# A helical minibinder against a PTS subunit IIA

The starting design was a 74-residue minibinder with an acidic tail and two helices, set against PTS sugar transporter subunit IIA from Sporomusaceae bacterium SG130. All structures and binding effects described here were computed, and none was measured.

Target sequence: MNRLSKVHLKINIPVVNRVQAVEAAGKLLLSNGCVTTRYVDAVSRNLGSEDCMVISPWLALVHLQDEQHVMQSGMGLVTLHRPVPFDAGEINLVKVVMALAARTVAEQMGQLDAVAQLIARPGRMNRICRAETEAQVRQILNWKERGR

Starting binder: DDDDDDDDDDDEEEDEEFLKQLGKYYFKILIIFFKLIMKALRNKDVKPETIIEFIDVLIKAFERFAEIMDEALE

Backbone model:
């Protein structure tokens, strides 16, 4: 079972810049008991660091390596109503922001592996970008194992 | 609905340039995997079996990267 089946979702949110987008992803984890407010503050301040980076077309990944602000491991995924640019020197438009929170390195590895599997199939990301509901995104994230 | 069709949106034709861009982005994920393994190696409480499991995850991630690059170069 892939870890993304349990991701917290918020779809089609009306943000206008990268700070608001990252903050929304962090707040999704906060509202679901995964992180403290200090997590949200930290990711919002560090937008030019390795804690927040575009990792595929349309997708930005937000994570802190410091477990201090994580109450329980969890993942959040928000989709944006309109694409938002994430880099001033090179325009990378983002429609999806994922936030990762993990209490251990083993959990960090598992979360990252799930993200890697997601982006290895580009059609999945394109479908998520077009999705209008949580149920549609949940279905896309719940891919089946295939014997071929 | 028991035919051999599966929903192959994920496996359908992607243009070659898009696959090359995905390969470049995927490399960033590989770097994060390396950083996590290094973090685990610095922690003396982490057992060797756990490091081997992390390396296996990394190997699988490299195999996916190679597939992306092979498809982009054909």
């Amino acid at each position: 079972m892939n870890r993304l089946s349990k991701v917290h979702l918020k779809i089609n949110i009306p943000v206008v810049n990268r700070v608001q987008a990252v903050e929304a992803a962090g707040k999704l984890l906060l509202s679901n008991g995964c992180v403290t407010t200090r997590y949200v503050d930290a990711v919002s301040r560090n937008l030019g660091s390795e804690d927040c980076m575009v990792i595929s077309p349309w997708l930005a990944l937000v994570h802190l390596q410091d477990e201090q602000h994580v109450m329980q491991s969890g993942m959040g995924l928000v989709t944006l109503h309109r694409p938002v640019p994430f880099d001033a020197g090179e325009i990378n438009l983002v429609k999806v922001v994922m936030a990762l929170a993990a209490r251990t390195v083993a959990e960090q590895m598992g979360q990252l592996d799930a993200v890697a599997q997601l982006i290895a199939r580009p059609g999945r990301m394109n479908r998520i970008c077009r999705a209008e509901t949580e149920a549609q995104v949940r279905q896309i994230l719940n891919w089946k194992e295939r014997g071929r | 609905d028991d035919d051999d069709d599966d929903d192959d949106d994920d496996d359908e034709e992607e243009d070659e340039e898009f696959l090359k861009q995905l390969g470049k982005y995927y490399f960033k994920i590989l770097i994060i995997f390396f950083k996590l393994i290094m973090k685990a190696l610095r922690n003396k409480d982490v057992k060797p079996e756990t490091i081997i499991e992390f390396i296996d995850v990394l190997i699988k991630a490299f195999e996916r990267f190679a597939e992306i690059m092979d498809e982009a170069l054909e």

The binder's first helix made most of the interface. Its Phe18 and Tyr25 lay near the target's Pro57, while its Ile29, Phe33 and Leu36 covered a largely hydrophobic helical face running from the target's Gln108 to Ile119. Its Lys35 and Lys39 reached polar groups alongside. From the second helix, the binder's Phe54, Val57, Arg64 and Ile68 met the target between Val105 and Ala120.

Each new design was made from, and compared with, the best one so far, called the template.

## Along the first helix

Following A40L, the target was predicted to be bound less well than by the template. The binder's Ala40 had only grazed the target's Val105. Leucine packed against it, as did the binder's Leu36, but the binder's Phe54 lost its contact there. The larger side chain may have displaced existing packing more than it added any.

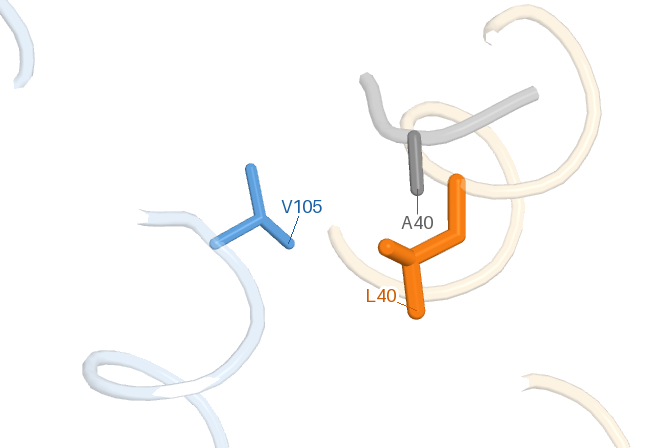
A40L beside the target's Val105, with the old side chain gray, the new one orange and target residues blue. In every panel, a dashed line is a polar contact in that particular model; the description keeps to bonds found in a majority of the models.

The binder was next changed by Y25T, and what followed in the model was impaired binding. Tyr25 had lain across the target's Val54 to Pro57 and hydrogen-bonded to its Asn92. Threonine found the backbone of the target's Ile55 and touched its Ile119, but gave up Val54, Pro57 and Asn92. It was probably too short to span this surface.

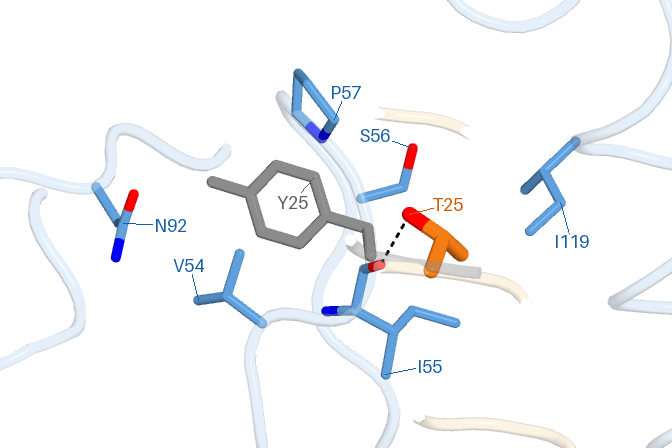
Y25T with the target's Val54 to Pro57, Asn92 and Ile119.

K35L was a large predicted loss for binding. The binder's Lys35 had formed a salt bridge with the target's Glu50, which an uncharged leucine cannot do. The design could not be placed reliably on the target, so the lost charge pair was only a plausible cause.

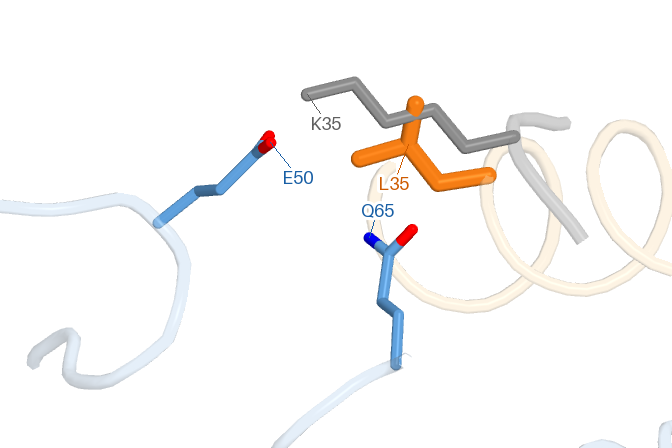
K35L near the target's Glu50 and Gln65, with the variant laid onto the earlier design's pose.

The Y25F variant was expected to lose much of its affinity. Phenylalanine keeps the ring but lacks the hydroxyl that had let the binder's Tyr25 bond to the target's Asn92. No trustworthy binding position emerged, which suggested that the ring alone was insufficient.

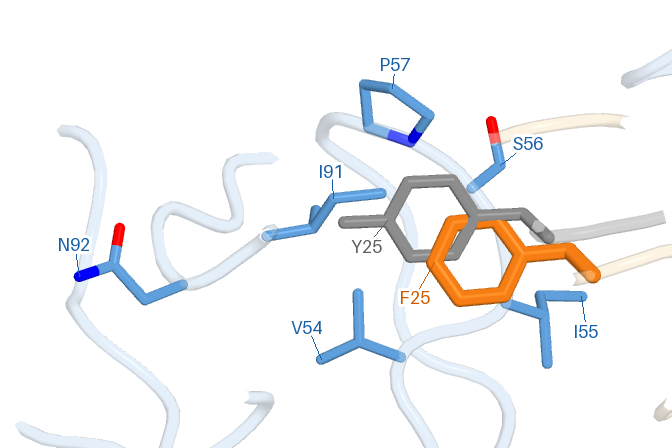
Y25F among the target's Val54 to Pro57, Ile91 and Asn92.

## Around the target's Pro57 and Ile119

Following F18Y, the target was predicted to be bound better, and this design became the template. The binder's Phe18 had rested against the target's Pro57 and Pro122. Tyrosine kept Pro57, traded Pro122 for Met125, and hydrogen-bonded to the backbone of the target's Ile119. The hydroxyl seemed to give the ring a polar anchor. The binder's Glu14 also gained a salt bridge with the target's Arg130.

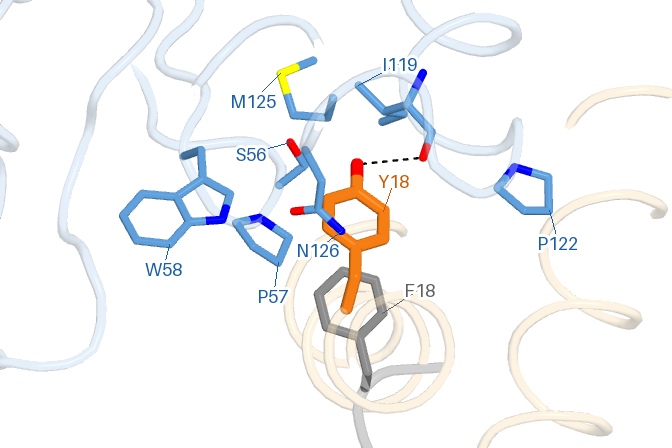
F18Y with the target's Pro57, Ile119, Pro122 and Met125.

Y18N and F54L were made together, and the computed result was weaker binding. Asparagine at binder position 18 held no lasting contact, giving up both the ring packing and the backbone bond. Leucine at position 54 kept the target's Ala106 and Met109 but lost Val105, and the binder shifted. Either shortening could have been responsible.

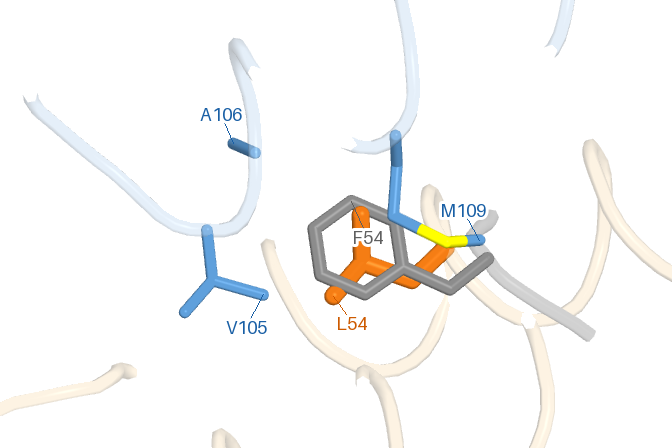
F54L against the target's Val105, Ala106 and Met109.

Y25N was a predicted loss for binding. Asparagine touched the target's Val54 and Ile55 but no longer reached Ser56, Pro57 or Asn92, and the binder's Tyr18 lost its backbone bond. As with threonine, a polar group on a short side chain appeared to be a poor substitute for tyrosine.

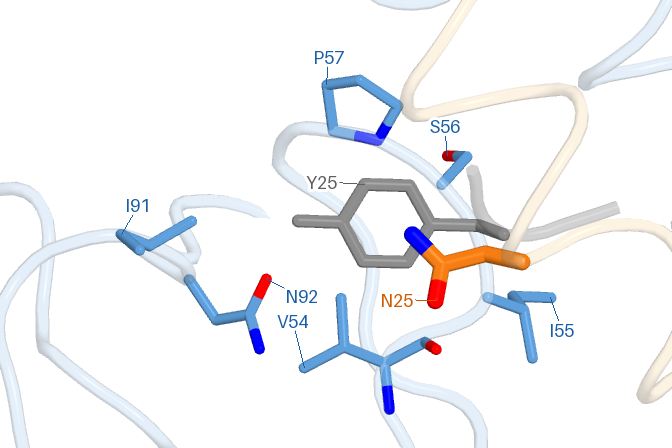
Y25N with the target's Val54 to Pro57 and Asn92.

The variant carrying Y25W and F54Y was expected to lose a great deal of affinity. Tryptophan covered the target's Ile55 to Pro57 but lost Val54 and Asn92. The binder's new Tyr54 kept the phenylalanine's contacts and added a hydrogen bond to the backbone of the target's Ala106. The local changes pointed toward position 25, although the edits were not separated.

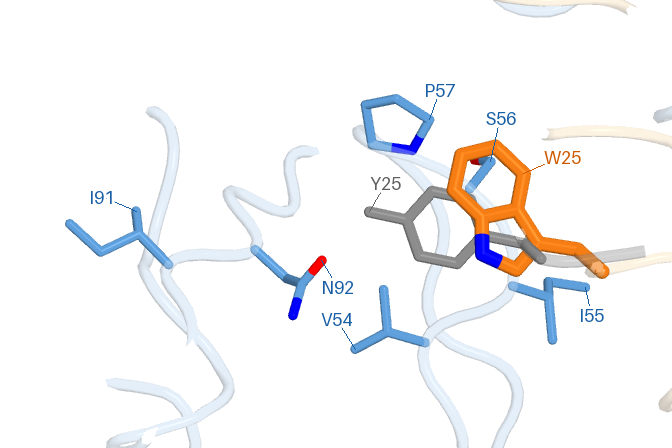
Y25W beside the target's Val54 to Pro57 and Asn92.

Following E14P and Y25W, the target was predicted to be bound far less well. Proline touched the target's Pro122 but removed the salt bridge to its Arg130. Tryptophan bonded to the backbone of the target's Val54 and again missed Asn92, while the binder's Tyr18 lost its bond to the target's Ile119. Two poor designs now shared the bulky indole, though neither tested it alone.

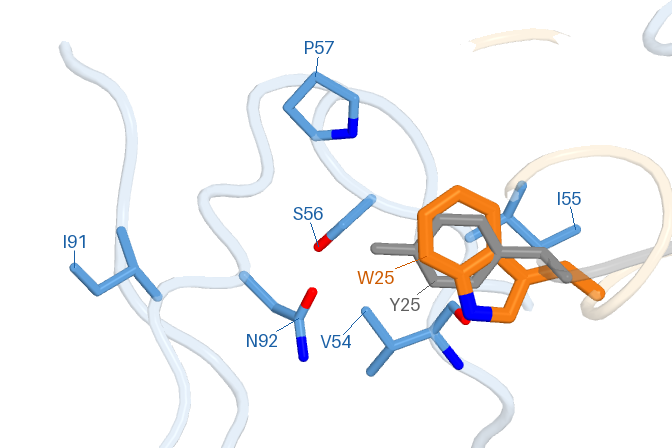
Y25W with the target's Val54 to Pro57, Ile91 and Asn92.

The binder was changed by Y25F again, now with Tyr18 present, and modelled binding was severely impaired. Once more there was no dependable placement. The added hydroxyl at binder position 18 apparently could not make up for the one removed at position 25.

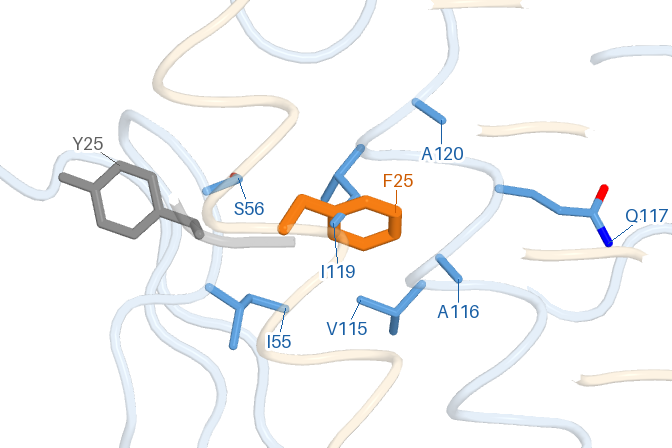
Y25F near the target's Ile55, Ser56, Ala116 and Ile119, with the variant laid onto the earlier design's pose.

## The helical face and its polar borders

D15P with K35R was a predicted loss for binding. The binder's Asp15 had brushed the target's Pro122, Gly123 and Asn126, whereas proline made no persistent contact. Arginine formed a salt bridge with the target's Glu50, which Lys35 had hardly reached in this template, but the bridge from the binder's Glu14 to the target's Arg130 disappeared. Proline may have disturbed the first helix, though the pairing left the cause open.

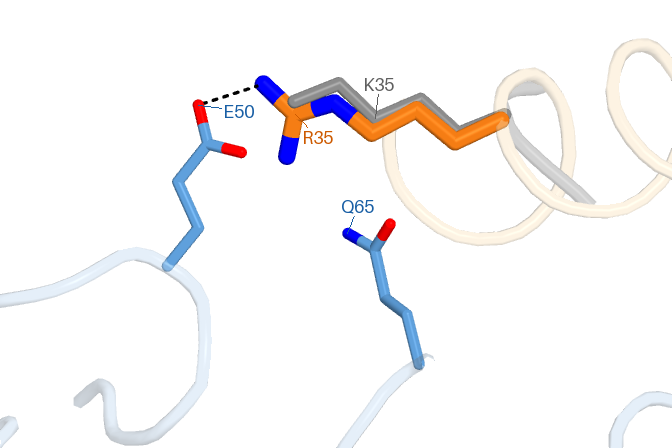
K35R beside the target's Glu50 and Gln65.

The F33M variant was expected to gain affinity, and it became the template. Methionine kept the phenylalanine's packing on the target's Met109, Leu112 and Asp113, losing only Ala116. Elsewhere, the binder's Lys28 and Leu36 picked up the target's Ile55 and Val105, respectively. A flexible hydrophobic chain may have let the helix settle better, although the local contacts did not explain the gain.

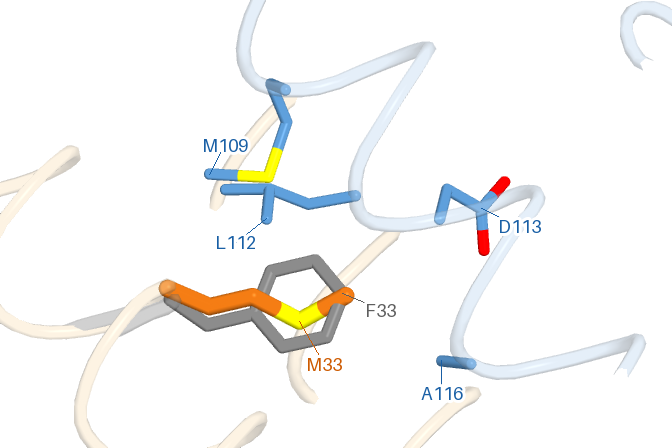
F33M against the target's Met109, Leu112, Asp113 and Ala116.

Following Y18I, the target was predicted to be bound much more weakly. In this template, the binder's Tyr18 had packed on the target's Pro57, Trp58 and Met125 and bonded to its Ser56 and the backbone of Ile119. Isoleucine kept none of this, and the binder's Glu14 and Asp15 lost contacts too. Hydrophobicity without tyrosine's reach and hydroxyl seemed inadequate.

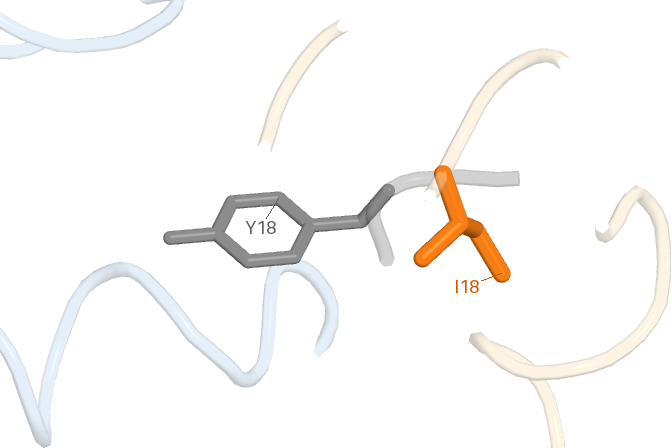
Y18I, with the old binder laid onto the new pose and no target residue close enough to be drawn.

D5P and M33S came together, and what followed was a large impairment of predicted binding. The binder's Asp5 had only skimmed the target's Arg124 and Arg127, whereas its Met33 had lain against the target's Met109, Leu112 and Asp113. A small polar serine would probably leave that patch uncovered, but the position of this design was too uncertain to confirm it, and the proline may have contributed.

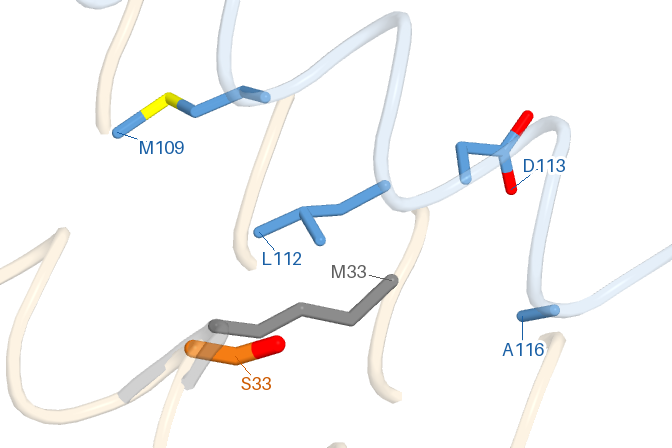
M33S with the target's Met109, Leu112, Asp113 and Ala116.

K39S was a loss for binding in the model. The binder's Lys39 had hydrogen-bonded to the backbone of the target's Gln65, and serine made no stable contact. Although serine can also donate a hydrogen bond, it presumably lacked the length to deliver it.

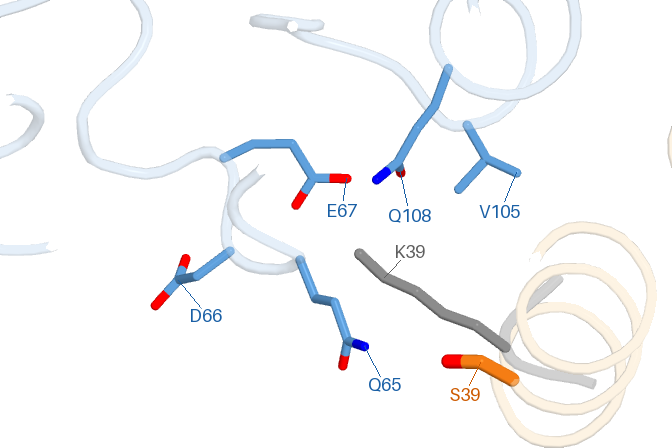
K39S near the target's Gln65 to Glu67, Val105 and Gln108.

## The second helix, the target's Met109 and the acidic tail

The variant with F54M and A61V was expected to gain affinity, and it became the template. Methionine kept the target's Val105 and Met109 but released Ala106. Valine reached the target's Asp113, where the binder's Ala61 had made no lasting contact. The binder shifted, and its Tyr26 bonded to the backbone of the target's Ala116. The pair may have reseated the helices, but neither edit could be credited alone. The bridge from the binder's Glu14 to the target's Arg130 was lost here too, so it seemed dispensable.

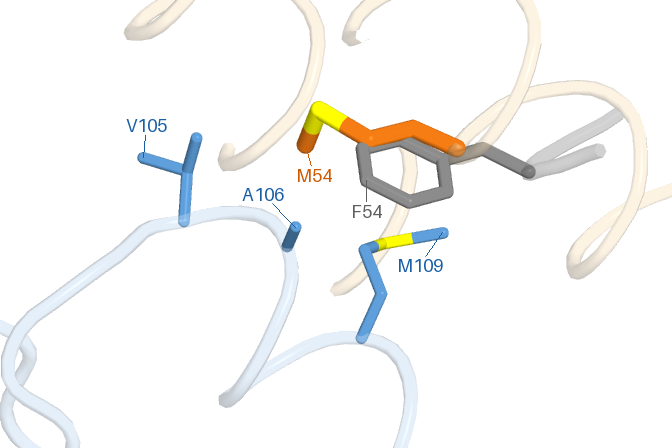
F54M against the target's Val105, Ala106 and Met109.

Following M33Y, the target was predicted to be bound far less well. Tyrosine bonded to the backbone of the target's Met109 but lost Asp113. The binder moved, taking its Asp15 and Leu19 off the target's Pro122 and its Ile29 off the target's Ile119. Phenylalanine had been accommodated here in earlier templates, so the extra length and polarity of tyrosine may have forced the shift.

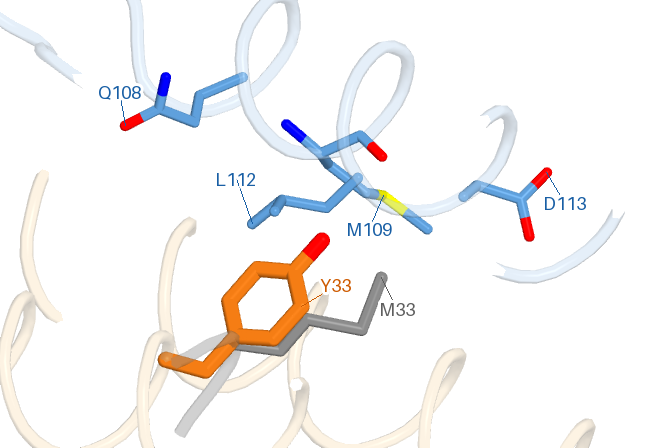
M33Y among the target's Gln108, Met109, Leu112 and Asp113.

The binder was changed by D8N, with no net effect on predicted binding, and the template was kept. Neither aspartate nor asparagine at this tail position stayed in touch with the target, which probably explained why removing the charge mattered so little.

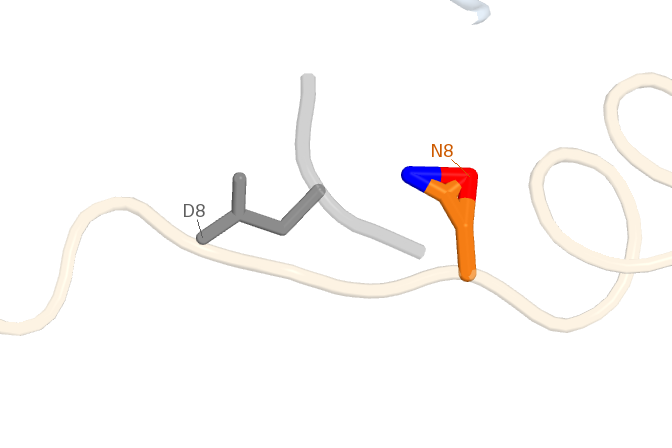
D8N, with the old binder laid onto the new pose and no target residue near enough to be drawn.

## The resulting complex

The best design carried F18Y, F33M, F54M and A61V. It was predicted to bind far better than the starting design, and its interface was modelled with confidence.

Final binder: DDDDDDDDDDDEEEDEEYLKQLGKYYFKILIIMFKLIMKALRNKDVKPETIIEMIDVLIKVFERFAEIMDEALE

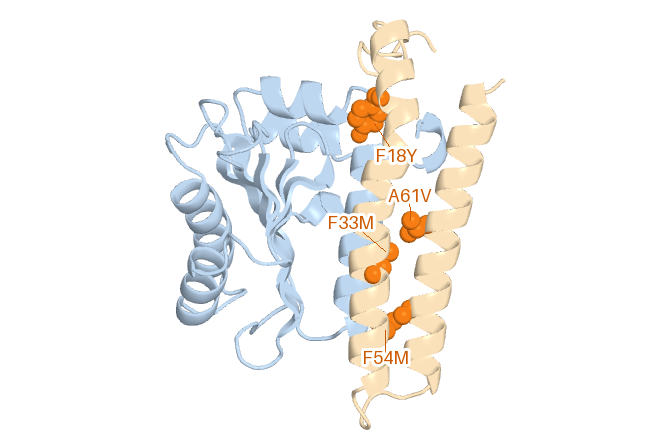
The whole final complex, with the target pale blue, the binder pale orange and the side chains that differ from the start as orange spheres.

## What this target wants from a binder

The predictions favored tyrosine at binder positions 18 and 25, where a ring could pack against the target and also offer a hydroxyl. Tyr18 bonded to the backbone of the target's Ile119. Tyr25 lay on the target's Ser56 and Pro57 and outperformed every replacement, although its bond to Asn92 was absent from the final model.

Over the target's helical face, from Val105 to Ala120, the predictions favored hydrophobic side chains of moderate size. Methionine suited binder position 33, and Met54 with Val61 worked as a pair. The binder's Leu22, Tyr26, Ile29, Ile32, Leu36 and Val57 supplied much of the remaining packing but were never varied.

At the borders, the predictions favored keeping the binder's long, positively charged Lys35 and Lys39, facing the target's Glu50 and Gln65. The binder's Lys60 and Arg64, also untested, paired with the target's Asp113.

The computed results argued against short side chains at binder positions 18, 25 and 39, phenylalanine at 25, tyrosine at 33, and leucine at 35 or 40. Tryptophan at 25, serine at 33 and prolines near the N-terminus were also suspect, though tried only in combination. A new hydrogen bond or salt bridge was no assurance of better predicted binding, particularly when established contacts were lost elsewhere.